# Reading antibody swaps against a Halomonas head-tail joining protein

## The starting design

The starting design is an antibody Fv, a pair of heavy and light variable domains, set against a head-tail joining protein from Halomonas. Every structure and outcome here is a computed prediction, with no binding measurements behind it.

Target sequence: MSFSDLSDRLDEAVMEHLADTQSGTYTPATGDPVTLPVIVERDVERTVGGYQGTVVERRTELSVLLADLPDAKRGETITVGSDTWVLETPLANDGRWITWKVKPERP

Starting design: VH: EVQLQQSGAELVRPGASVKLSCKASGYTFTDYFMHWVKQTPVHGLEWIGAIDPYDGEVVYNQKFKGKATLTADISSTTAYMELRSLTSEDSAVYFCISYNILYNDEYWGQGTTLTVSS VL: DIVMTQSPSSLAVSAGEKVTLSCKSSQSFSYSSRGKSYLAWYQQKPGLSPTLLIYWISTRQSGVPDRFTGSGSGTDFTLTITSVQAEDLAVYYCKQGDLSWTFGGGTKLEIK

In silico complex, binder last:
Amino acid sequence: MSFSDLSDRLDEAVMEHLADTQSGTYTPATGDPVTLPVIVERDVERTVGGYQGTVVERRTELSVLLADLPDAKRGETITVGSDTWVLETPLANDGRWITWKVKPERP
Amino acid sequence: EVQLQQSGAELVRPGASVKLSCKASGYTFTDYFMHWVKQTPVHGLEWIGAIDPYDGEVVYNQKFKGKATLTADISSTTAYMELRSLTSEDSAVYFCISYNILYNDEYWGQGTTLTVSS
Amino acid sequence: DIVMTQSPSSLAVSAGEKVTLSCKSSQSFSYSSRGKSYLAWYQQKPGLSPTLLIYWISTRQSGVPDRFTGSGSGTDFTLTITSVQAEDLAVYYCKQGDLSWTFGGGTKLEIK
């Protein structure tokens, strides 16, 4: 393995593991909890269309790898550190990452 | 078997309103967004908006705000689109599409032809 | 707002020929820098509803023949059909987006 190959692997690891990636615990409705890498982005502002117009929504978004968690359901939870997040709305699936709108389990 | 059954063809006069329906069966209605698409020879396919039956939230294409109103009735597993203040520009085939982002699972209705004519 | 432009608007080819259909967006539309743009291709045969051919730029839907190939990146995307068959007579649409959708204007493919 060349130095260039090792450097490329380190850059990929930085992209996948240091870029806000944390360890999370997924708790399915049935079955055992699963530990997986998670990206949580708080206070994301998105422009959305609603019944009475376009609004800016501030929300928390949570991303997981499709390969790690292809079967998550709305209402299930993922715990990251001391925070437990409820999977509310799937927002995007690009074939690698699934991004969810989430809310805290308790206000 | 998943099935989206759209309401029948409509012939209406300008200025009227119409409510098109899309009856879903064979899947969990609240797991899928319901999208609506307009098709004309001139413009091809145009996205109107989508409703999330889980919580009733709607996203509209800005072009169709004020023209279209999307609703869903969970108990009957039916989505609706009301079009108001009809003009000849509203003459089209309208499709409903059930879509799940998690699985890229999609089902198209058969389409409803709307003709607006004086 | 994102505009999706398809070209050509129509074409006619003989069976067995290769065709390439273009879809260009007015701006990039990746949800995040971590992943691919959500770009899909649809086939609509005469009198029928559209059907999904390709999603995530290059992933074929189950049951779609290998002669259909999607490619592209950034704002430039293509659908390639190798060895076109009579049953490929259709209008082809590109679409971007997961929750909010934008379609291209379509390309009508005819077989001589």
């Amino acid at each position: 393995m060349s130095f260039s190959d090792l450097s490329d692997r380190l850059d990929e690891a930085v992209m996948e593991h240091l870029a806000d990636t944390q360890s999370g615990t997924y708790t399915p409705a049935t079955g055992d909890p699963v530990t997986l890498p998670v990206i949580v982005e708080r206070d994301v502002e998105r422009t959305v269309g609603g019944y009475q117009g376009t609004v800016v929504e501030r929300r928390t978004e949570l991303s997981v790898l499709l390969a790690d968690l292809p079967d998550a359901k709305r209402g299930e939870t993922i715990t990251v550190g001391s925070d437990t997040w409820v999977l509310e709305t799937p927002l995007a699936n690009d074939g690698r990452w699934i991004t969810w709108k989430v809310k805290p389990e308790r206000p | 078997e998943v099935q989206l059954q759209q309401s029948g063809a409509e012939l209406v006069r300008p200025g009227a309103s119409v409510k098109l329906s899309c009856k879903a069966s064979g899947y969990t209605f609240t797991d899928y967004f319901m999208h609506w698409v307009k098709q004309t020879p001139v413009h091809g396919l145009e996205w109107i908006g989508a409703i999330d039956p889980y919580d009733g939230e709607v996203v509209y294409n800005q072009k169709f705000k004020g023209k279209a109103t999307l609703t869903a009735d969970i108990s009957s597993t039916t989505a609706y689109m009301e079009l108001r203040s009809l003009t000849s520009e509203d003459s089209a085939v309208y499709f409903c599409i059930s879509y799940n982002i998690l699985y890229n699972d999609e089902y198209w209705g058969q389409g409803t032809t709307l003709t607006v004519s004086s | 707002d994102i505009v999706m432009t398809q070209s050509p608007s129509s074409l006619a080819v003989s069976a067995g020929e290769k065709v390439t259909l273009s879809c260009k967006s007015s701006q990039s539309f990746s949800y995040s820098s971590r992943g691919k743009s959500y770009l899909a291709w649809y086939q609509q045969k005469p009198g029928l509803s559209p059907t999904l051919l390709i999603y995530w730029i290059s992933t074929r839907q189950s049951g779609v023949p290998d002669r259909f190939t999607g490619s592209g990146s950034g704002t430039d995307f293509t659908l390639t059909i190798t060895s076109v068959q009579a049953e490929d007579l259709a209008v082809y649409y590109c679409k971007q987006g997961d929750l909010s959708w934008t379609f291209g204007g379509g390309t009508k493919l005819e077989i001589k």

Numbering runs sequentially along each chain and follows no antibody scheme. Binder residues are marked heavy or light; unmarked residues are the target's.

Heavy I101 and L102, in CDR-H3, lie against the P90–N93 stretch and hydrogen-bond to N93 through their backbones. Light W56 covers N93–G95. In CDR-L1, light Y31 hydrogen-bonds to E61, and light R34 forms a salt bridge with E41. Heavy D52 and Y54 meet R74, while the heavy framework rests against the G50–G53 loop.

## Heavy Y54D

Problem: What happens when heavy Y54D puts an acid beside R74?

Solution: The candidate ranks lower than the start. The CDR-H2 tyrosine lies against R74, whereas aspartate only grazes it and forms no salt bridge. Aromatic rings suit arginine's flat face, and that fit seems worth more here than an opposite charge.

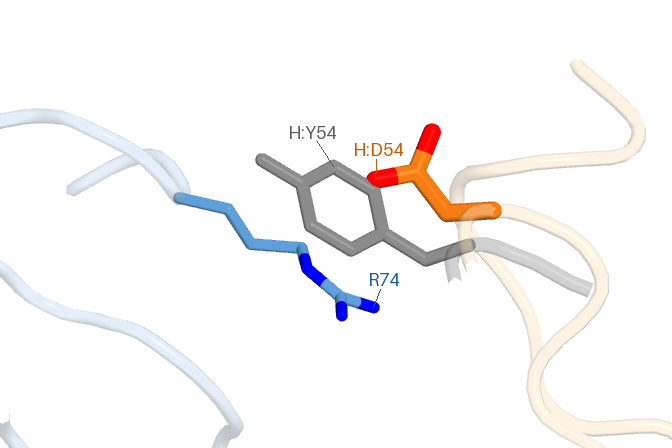
Heavy Y54D beside R74, with the old side chain gray, the new one orange and target residues blue. These views use one predicted model apiece and draw its polar contacts as dashes; a bond that most other predictions lack is treated as absent in the text.

## Heavy F33Y, heavy I101M, light D98S

Problem: How do heavy F33Y, heavy I101M and light D98S fare together?

Solution: They make a poorer predicted binder. Heavy Y33 adds a hydrogen bond to the P90 backbone, and heavy M101 trades side-chain contact with N93 for P90. Light S98 loosens the aspartate's contact with A92. No single swap can be blamed.

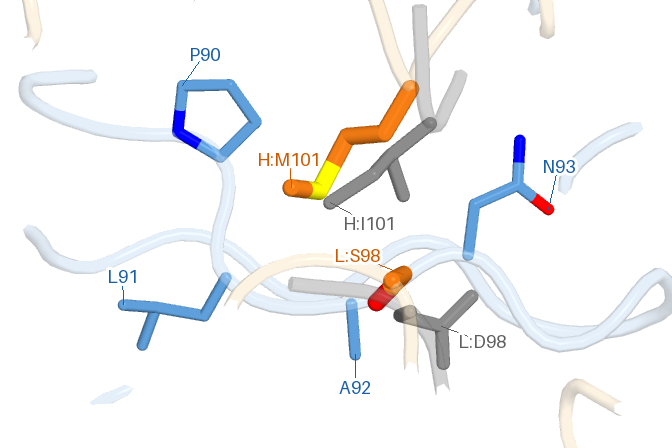
Heavy I101M and light D98S along P90–N93.

## Light Y38G, light W56D

Problem: What follows from shrinking two aromatics with light Y38G and light W56D?

Solution: The candidate ranks far worse, and the model cannot place it reliably. Light Y38 only brushes N93, but light W56 covers N93–G95 and bonds to the N93 backbone. Losing that broad ring is a plausible cause, though the swaps are not separated.

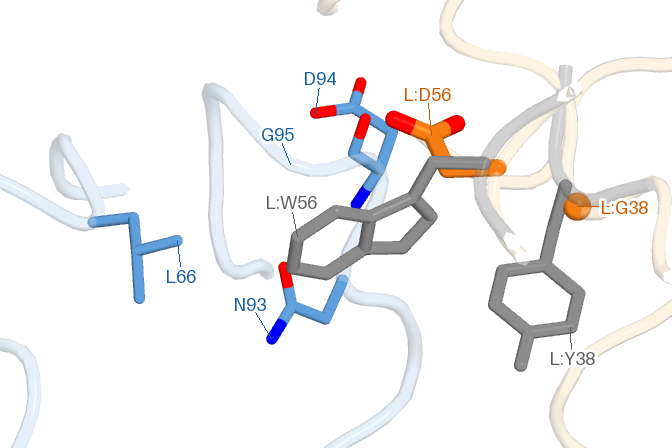
Light W56D and Y38G near L66 and N93–G95, with the variant laid onto the earlier pose.

## Light Y31I, light W56K

Problem: Can light Y31I and light W56K stand in for the original rings?

Solution: The pair is predicted to be severely damaging. Light I31 keeps contact with A92 but loses the bond to E61. Light K56 still hydrogen-bonds to N93 yet leaves G95 uncovered, and heavy I101 loses its hold on N93. Polar bonds may be a poor substitute for tryptophan's surface.

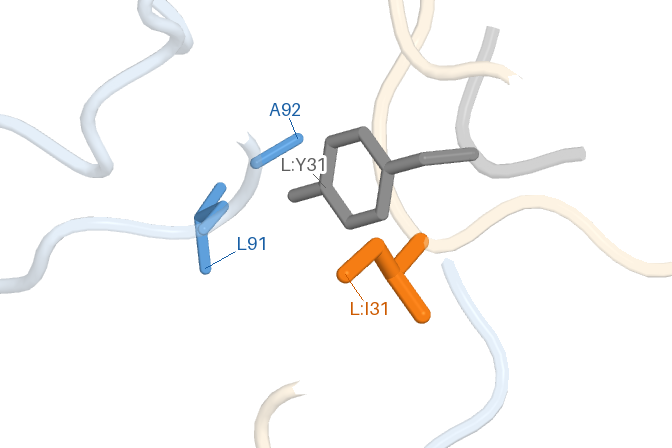
Light Y31I near L91 and A92, with the old binder laid onto the new pose.

## Light R34S

Problem: What does light R34S do on its own?

Solution: It leaves the design less likely to bind, by the model. Arginine reaches E41, S63 and W97; serine merely skims D94. The binder repositions, and light Y31 loses its bond to E61. A small polar side chain apparently cannot hold this patch.

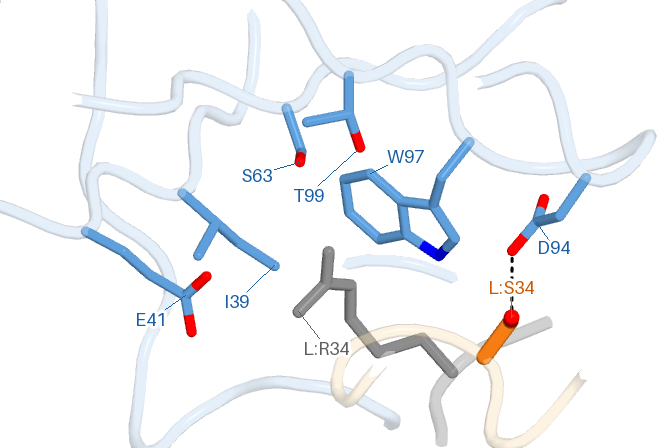
Light R34S near E41, S63, D94 and W97.

## Heavy F33N, heavy E57T, light Y31A

Problem: Where do heavy F33N, heavy E57T and light Y31A leave the design?

Solution: It ranks lower. Both heavy positions have little target contact before or after. The clearest loss is at light 31, where alanine gives up the ring's contacts with E61, A92 and T99, although the combination leaves the cause uncertain.

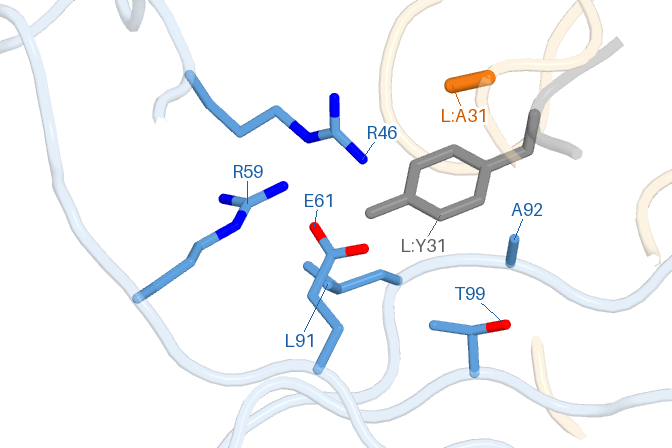
Light Y31A among R46, E61, A92 and T99.

## Heavy F33V, light G35Y, light L99W

Problem: What is the effect of heavy F33V, light G35Y and light L99W?

Solution: The set is predicted to be tolerated, with about the same rank, and is not kept. Light Y35 fills space by A92, D94 and W97, and light W99 reaches T89 and L91. However, heavy V33 loses touch with the target, and heavy E57 approaches the like-charged target E57. Gains and costs may cancel.

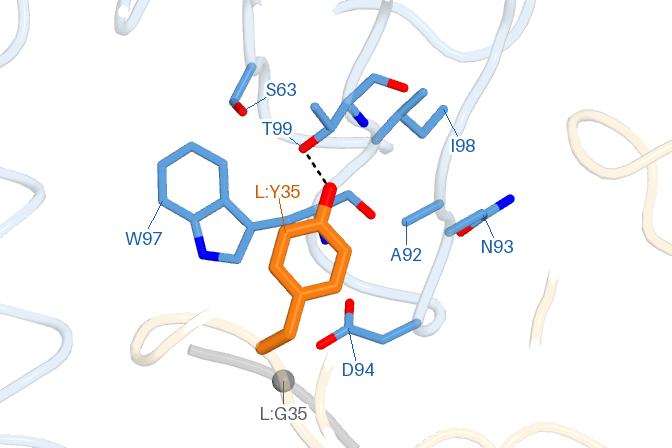
Light G35Y beside A92–D94, W97 and T99.

## Heavy D52E, light S32N, light R34K

Problem: How do the conservative swaps heavy D52E, light S32N and light R34K compare?

Solution: The candidate ranks worse. The salt bridges to R74 and E41 both survive, and light N32 bonds to T99. Light K34, though, leaves S63 and W97 for H17 and I39, and heavy Y60 loses Y51. Preserving charge does not guarantee the same fit.

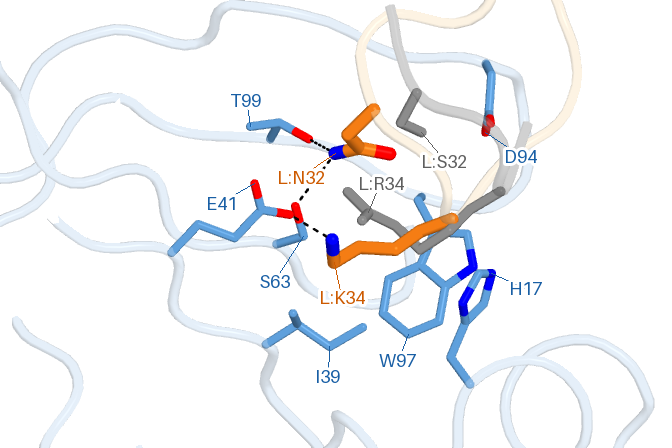
Light R34K and S32N near H17, I39, E41 and T99.

## Heavy V58Y, light R34N

Problem: What comes of pairing heavy V58Y with light R34N?

Solution: The result is a much poorer predicted binder, with no trustworthy placement. Heavy V58 sits at the edge of the interface, by G49. Asparagine at light 34 lacks arginine's reach and charge, which could matter, but the added tyrosine may also contribute.

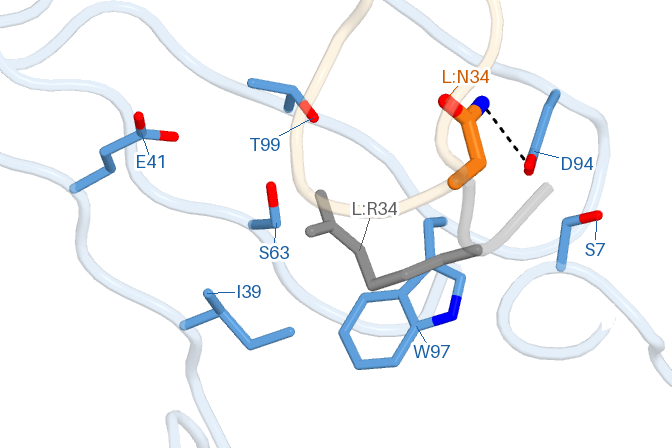
Light R34N near E41, S63 and W97.

## Heavy Y103L, light Y31V, light L99I

Problem: How does the design respond to heavy Y103L, light Y31V and light L99I?

Solution: Its rank is about unchanged, so the start remains the best design so far. Heavy L103 loses faint contacts around D71, and light I99 settles against L91. In an altered pose, light V31 keeps A92 without bonding to E61. That bond therefore seems dispensable in some settings.

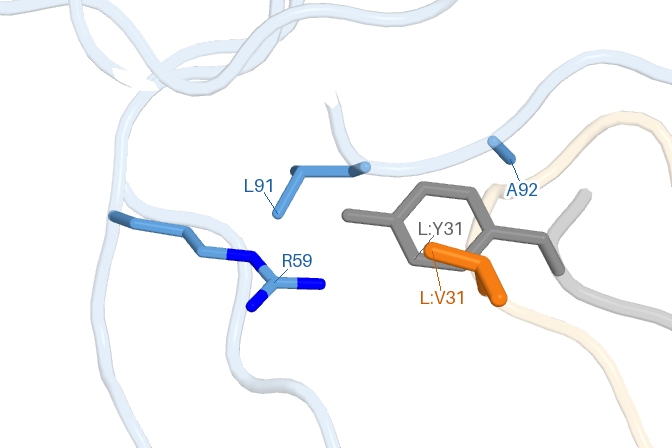
Light Y31V near R59, L91 and A92, with the old binder laid onto the new pose.

## Heavy I51V

Problem: Does trimming a methyl group with heavy I51V matter?

Solution: The swap is predicted to be neutral and is left behind. Neither side chain at this CDR-H2 position makes lasting contact with the target, so little change is expected.

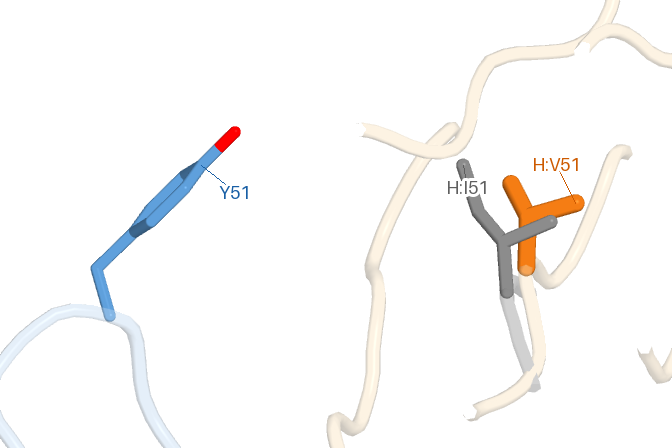
Heavy I51V with the target's Y51.

## Light R34P, light K36W, light D98T

Problem: What do light R34P, light K36W and light D98T do together?

Solution: The candidate ranks higher and becomes the best design so far, carrying all three swaps forward. Light P34 gives up the E41 salt bridge but nestles against H17, S63 and W97. Light W36 reaches R46, L91 and A92, where lysine only grazed D94, and light T98 bonds to the L91 backbone. Close nonpolar fit may offset the lost salt bridge, though credit belongs to the set.

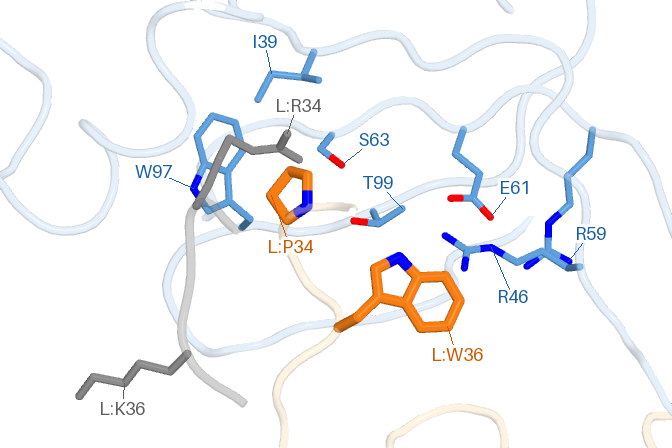
Light R34P and K36W near R46, S63 and W97, with the old binder laid onto the new pose.

## Heavy F33Y, light T98F, light L99D

Problem: On this new background, how do heavy F33Y, light T98F and light L99D fare?

Solution: They are predicted to be damaging. Light F98 touches A92 and N93 but has no hydroxyl for the L91 backbone. Light D99 drifts out of contact, and heavy Y33 loosens from T89. Any of these could contribute.

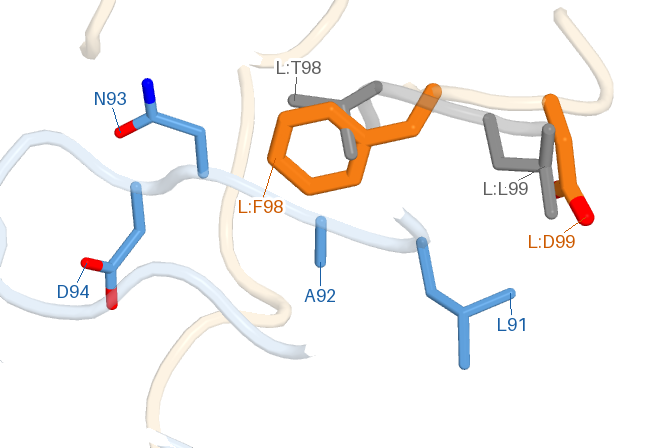
Light T98F and L99D near L91–D94.

## Heavy F33G, light S37G, light Y38H

Problem: What results from heavy F33G, light S37G and light Y38H?

Solution: The candidate ranks far lower. Light H38 gains a bond to the N93 backbone, but both glycines lose target contact, and the heavy framework releases G49 and Y51. The glycines might also make their loops too flexible.

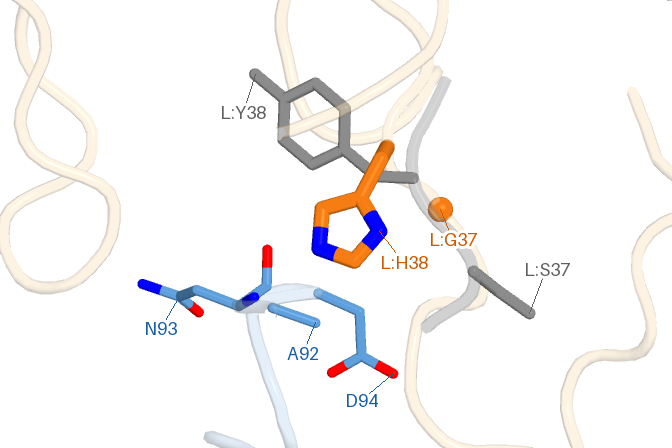
Light Y38H and S37G near A92–D94.

## Light G35V, light S100Q

Problem: What happens when light G35V and light S100Q enlarge two small residues?

Solution: The design is more likely to bind, by the model, and both swaps are kept. Valine exchanges glycine's backbone bonds to N93 and D94 for side-chain contact with A92, D94 and W97. Glutamine just reaches T47–G49, and the heavy framework gains bonds to G50 and Y51. Filling space beside W97 may help, although the earlier tyrosine there brought no net gain in its combination.

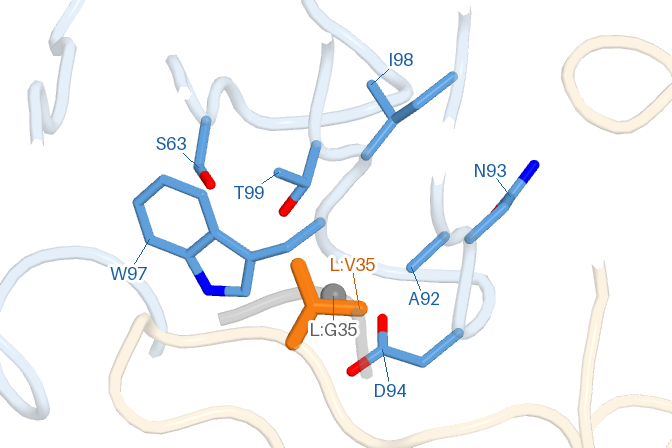
Light G35V beside A92, D94 and W97.

## Heavy L102Q

Problem: How does heavy L102Q, a polar swap in CDR-H3, affect the best design so far?

Solution: It is predicted to be advantageous and is carried forward. Glutamine retains leucine's contacts with P70, D71 and I98, along with the backbone bond to N93. Its amide adds a bond to the A72 backbone, while neighbouring heavy Y103 gains one to D71. Satisfying the polar groups of this loop is a likely reason.

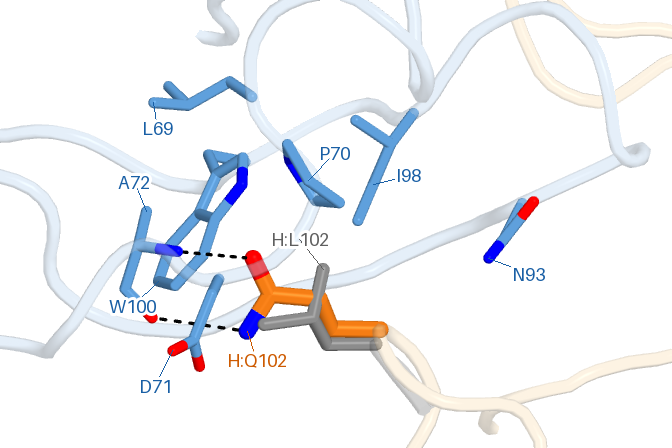
Heavy L102Q near P70–A72, N93 and I98.

## Light T98D

Problem: What does restoring the original aspartate with light T98D do?

Solution: The candidate ranks about level, and threonine stays. Aspartate touches A92 and bonds to the backbone of N93 in place of L91, while light Y31 loses E61. Either backbone partner appears to serve.

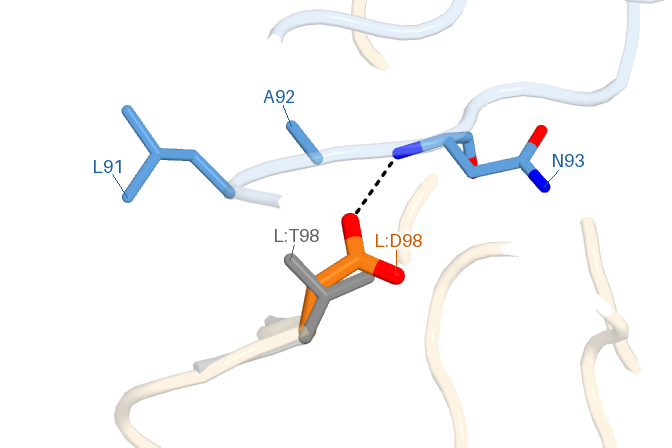
Light T98D along L91–N93.

## Heavy Q102M, light S33K, light T98A

Problem: What is the combined effect of heavy Q102M, light S33K and light T98A?

Solution: The design ranks far worse. Heavy M102 touches more surface, including P90 and W100, and light K33 forms a salt bridge with D20. Yet the bonds to the A72 and L91 backbones disappear, as does heavy Y103's bond to D71. These losses may outweigh the additions, though no swap is isolated.

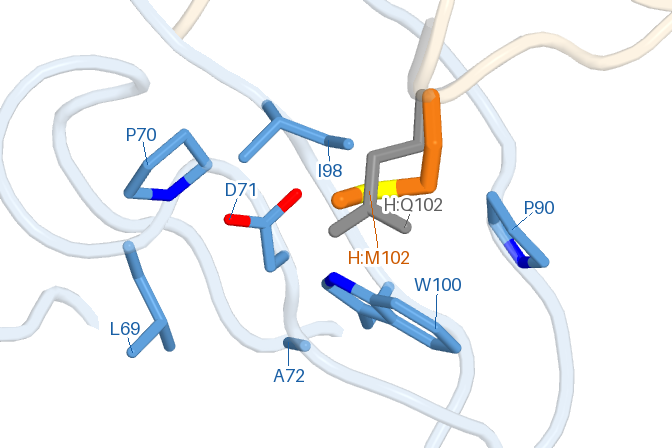
Heavy Q102M near P70–A72, P90 and W100.

## The resulting design

The best design overall carries heavy L102Q and light R34P, G35V, K36W, D98T and S100Q. It ranks far higher than the start, and its interface is predicted with confidence.

Final design: VH: EVQLQQSGAELVRPGASVKLSCKASGYTFTDYFMHWVKQTPVHGLEWIGAIDPYDGEVVYNQKFKGKATLTADISSTTAYMELRSLTSEDSAVYFCISYNIQYNDEYWGQGTTLTVSS VL: DIVMTQSPSSLAVSAGEKVTLSCKSSQSFSYSSPVWSYLAWYQQKPGLSPTLLIYWISTRQSGVPDRFTGSGSGTDFTLTITSVQAEDLAVYYCKQGTLQWTFGGGTKLEIK

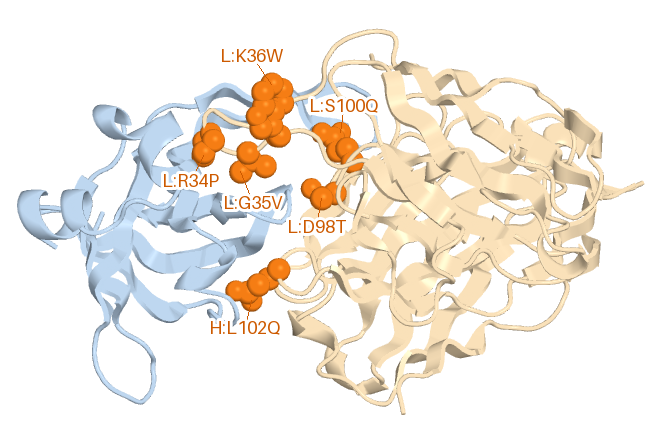
The final complex, with the target pale blue, the binder pale orange and changed side chains as orange spheres.

## What this target wants

The predictions favor a binder that surrounds L91–G95. Heavy I101 and light W56 supply nonpolar cover, and both hydrogen-bond to N93. At light 98, a small side chain able to bond to the target backbone fits, with threonine and aspartate ranking alike.

Beside W97, the favored combination is compact and nonpolar: proline at light 34 and valine at light 35, followed by tryptophan at light 36, which ends up against D94. At heavy 102, glutamine is preferred to leucine, probably because it bonds to A72. R74 is well served by heavy D52 together with the ring of heavy Y54, while the heavy framework holds G49–G53.

The predictions argue against aspartate at heavy 54 and serine at light 34. Less certainly, since the swaps come in groups, they discourage replacing light W56, using asparagine or lysine at light 34, and putting glycine at heavy 33 or light 37 and 38. Extra contacts or a new salt bridge alone are no assurance of a better predicted binder.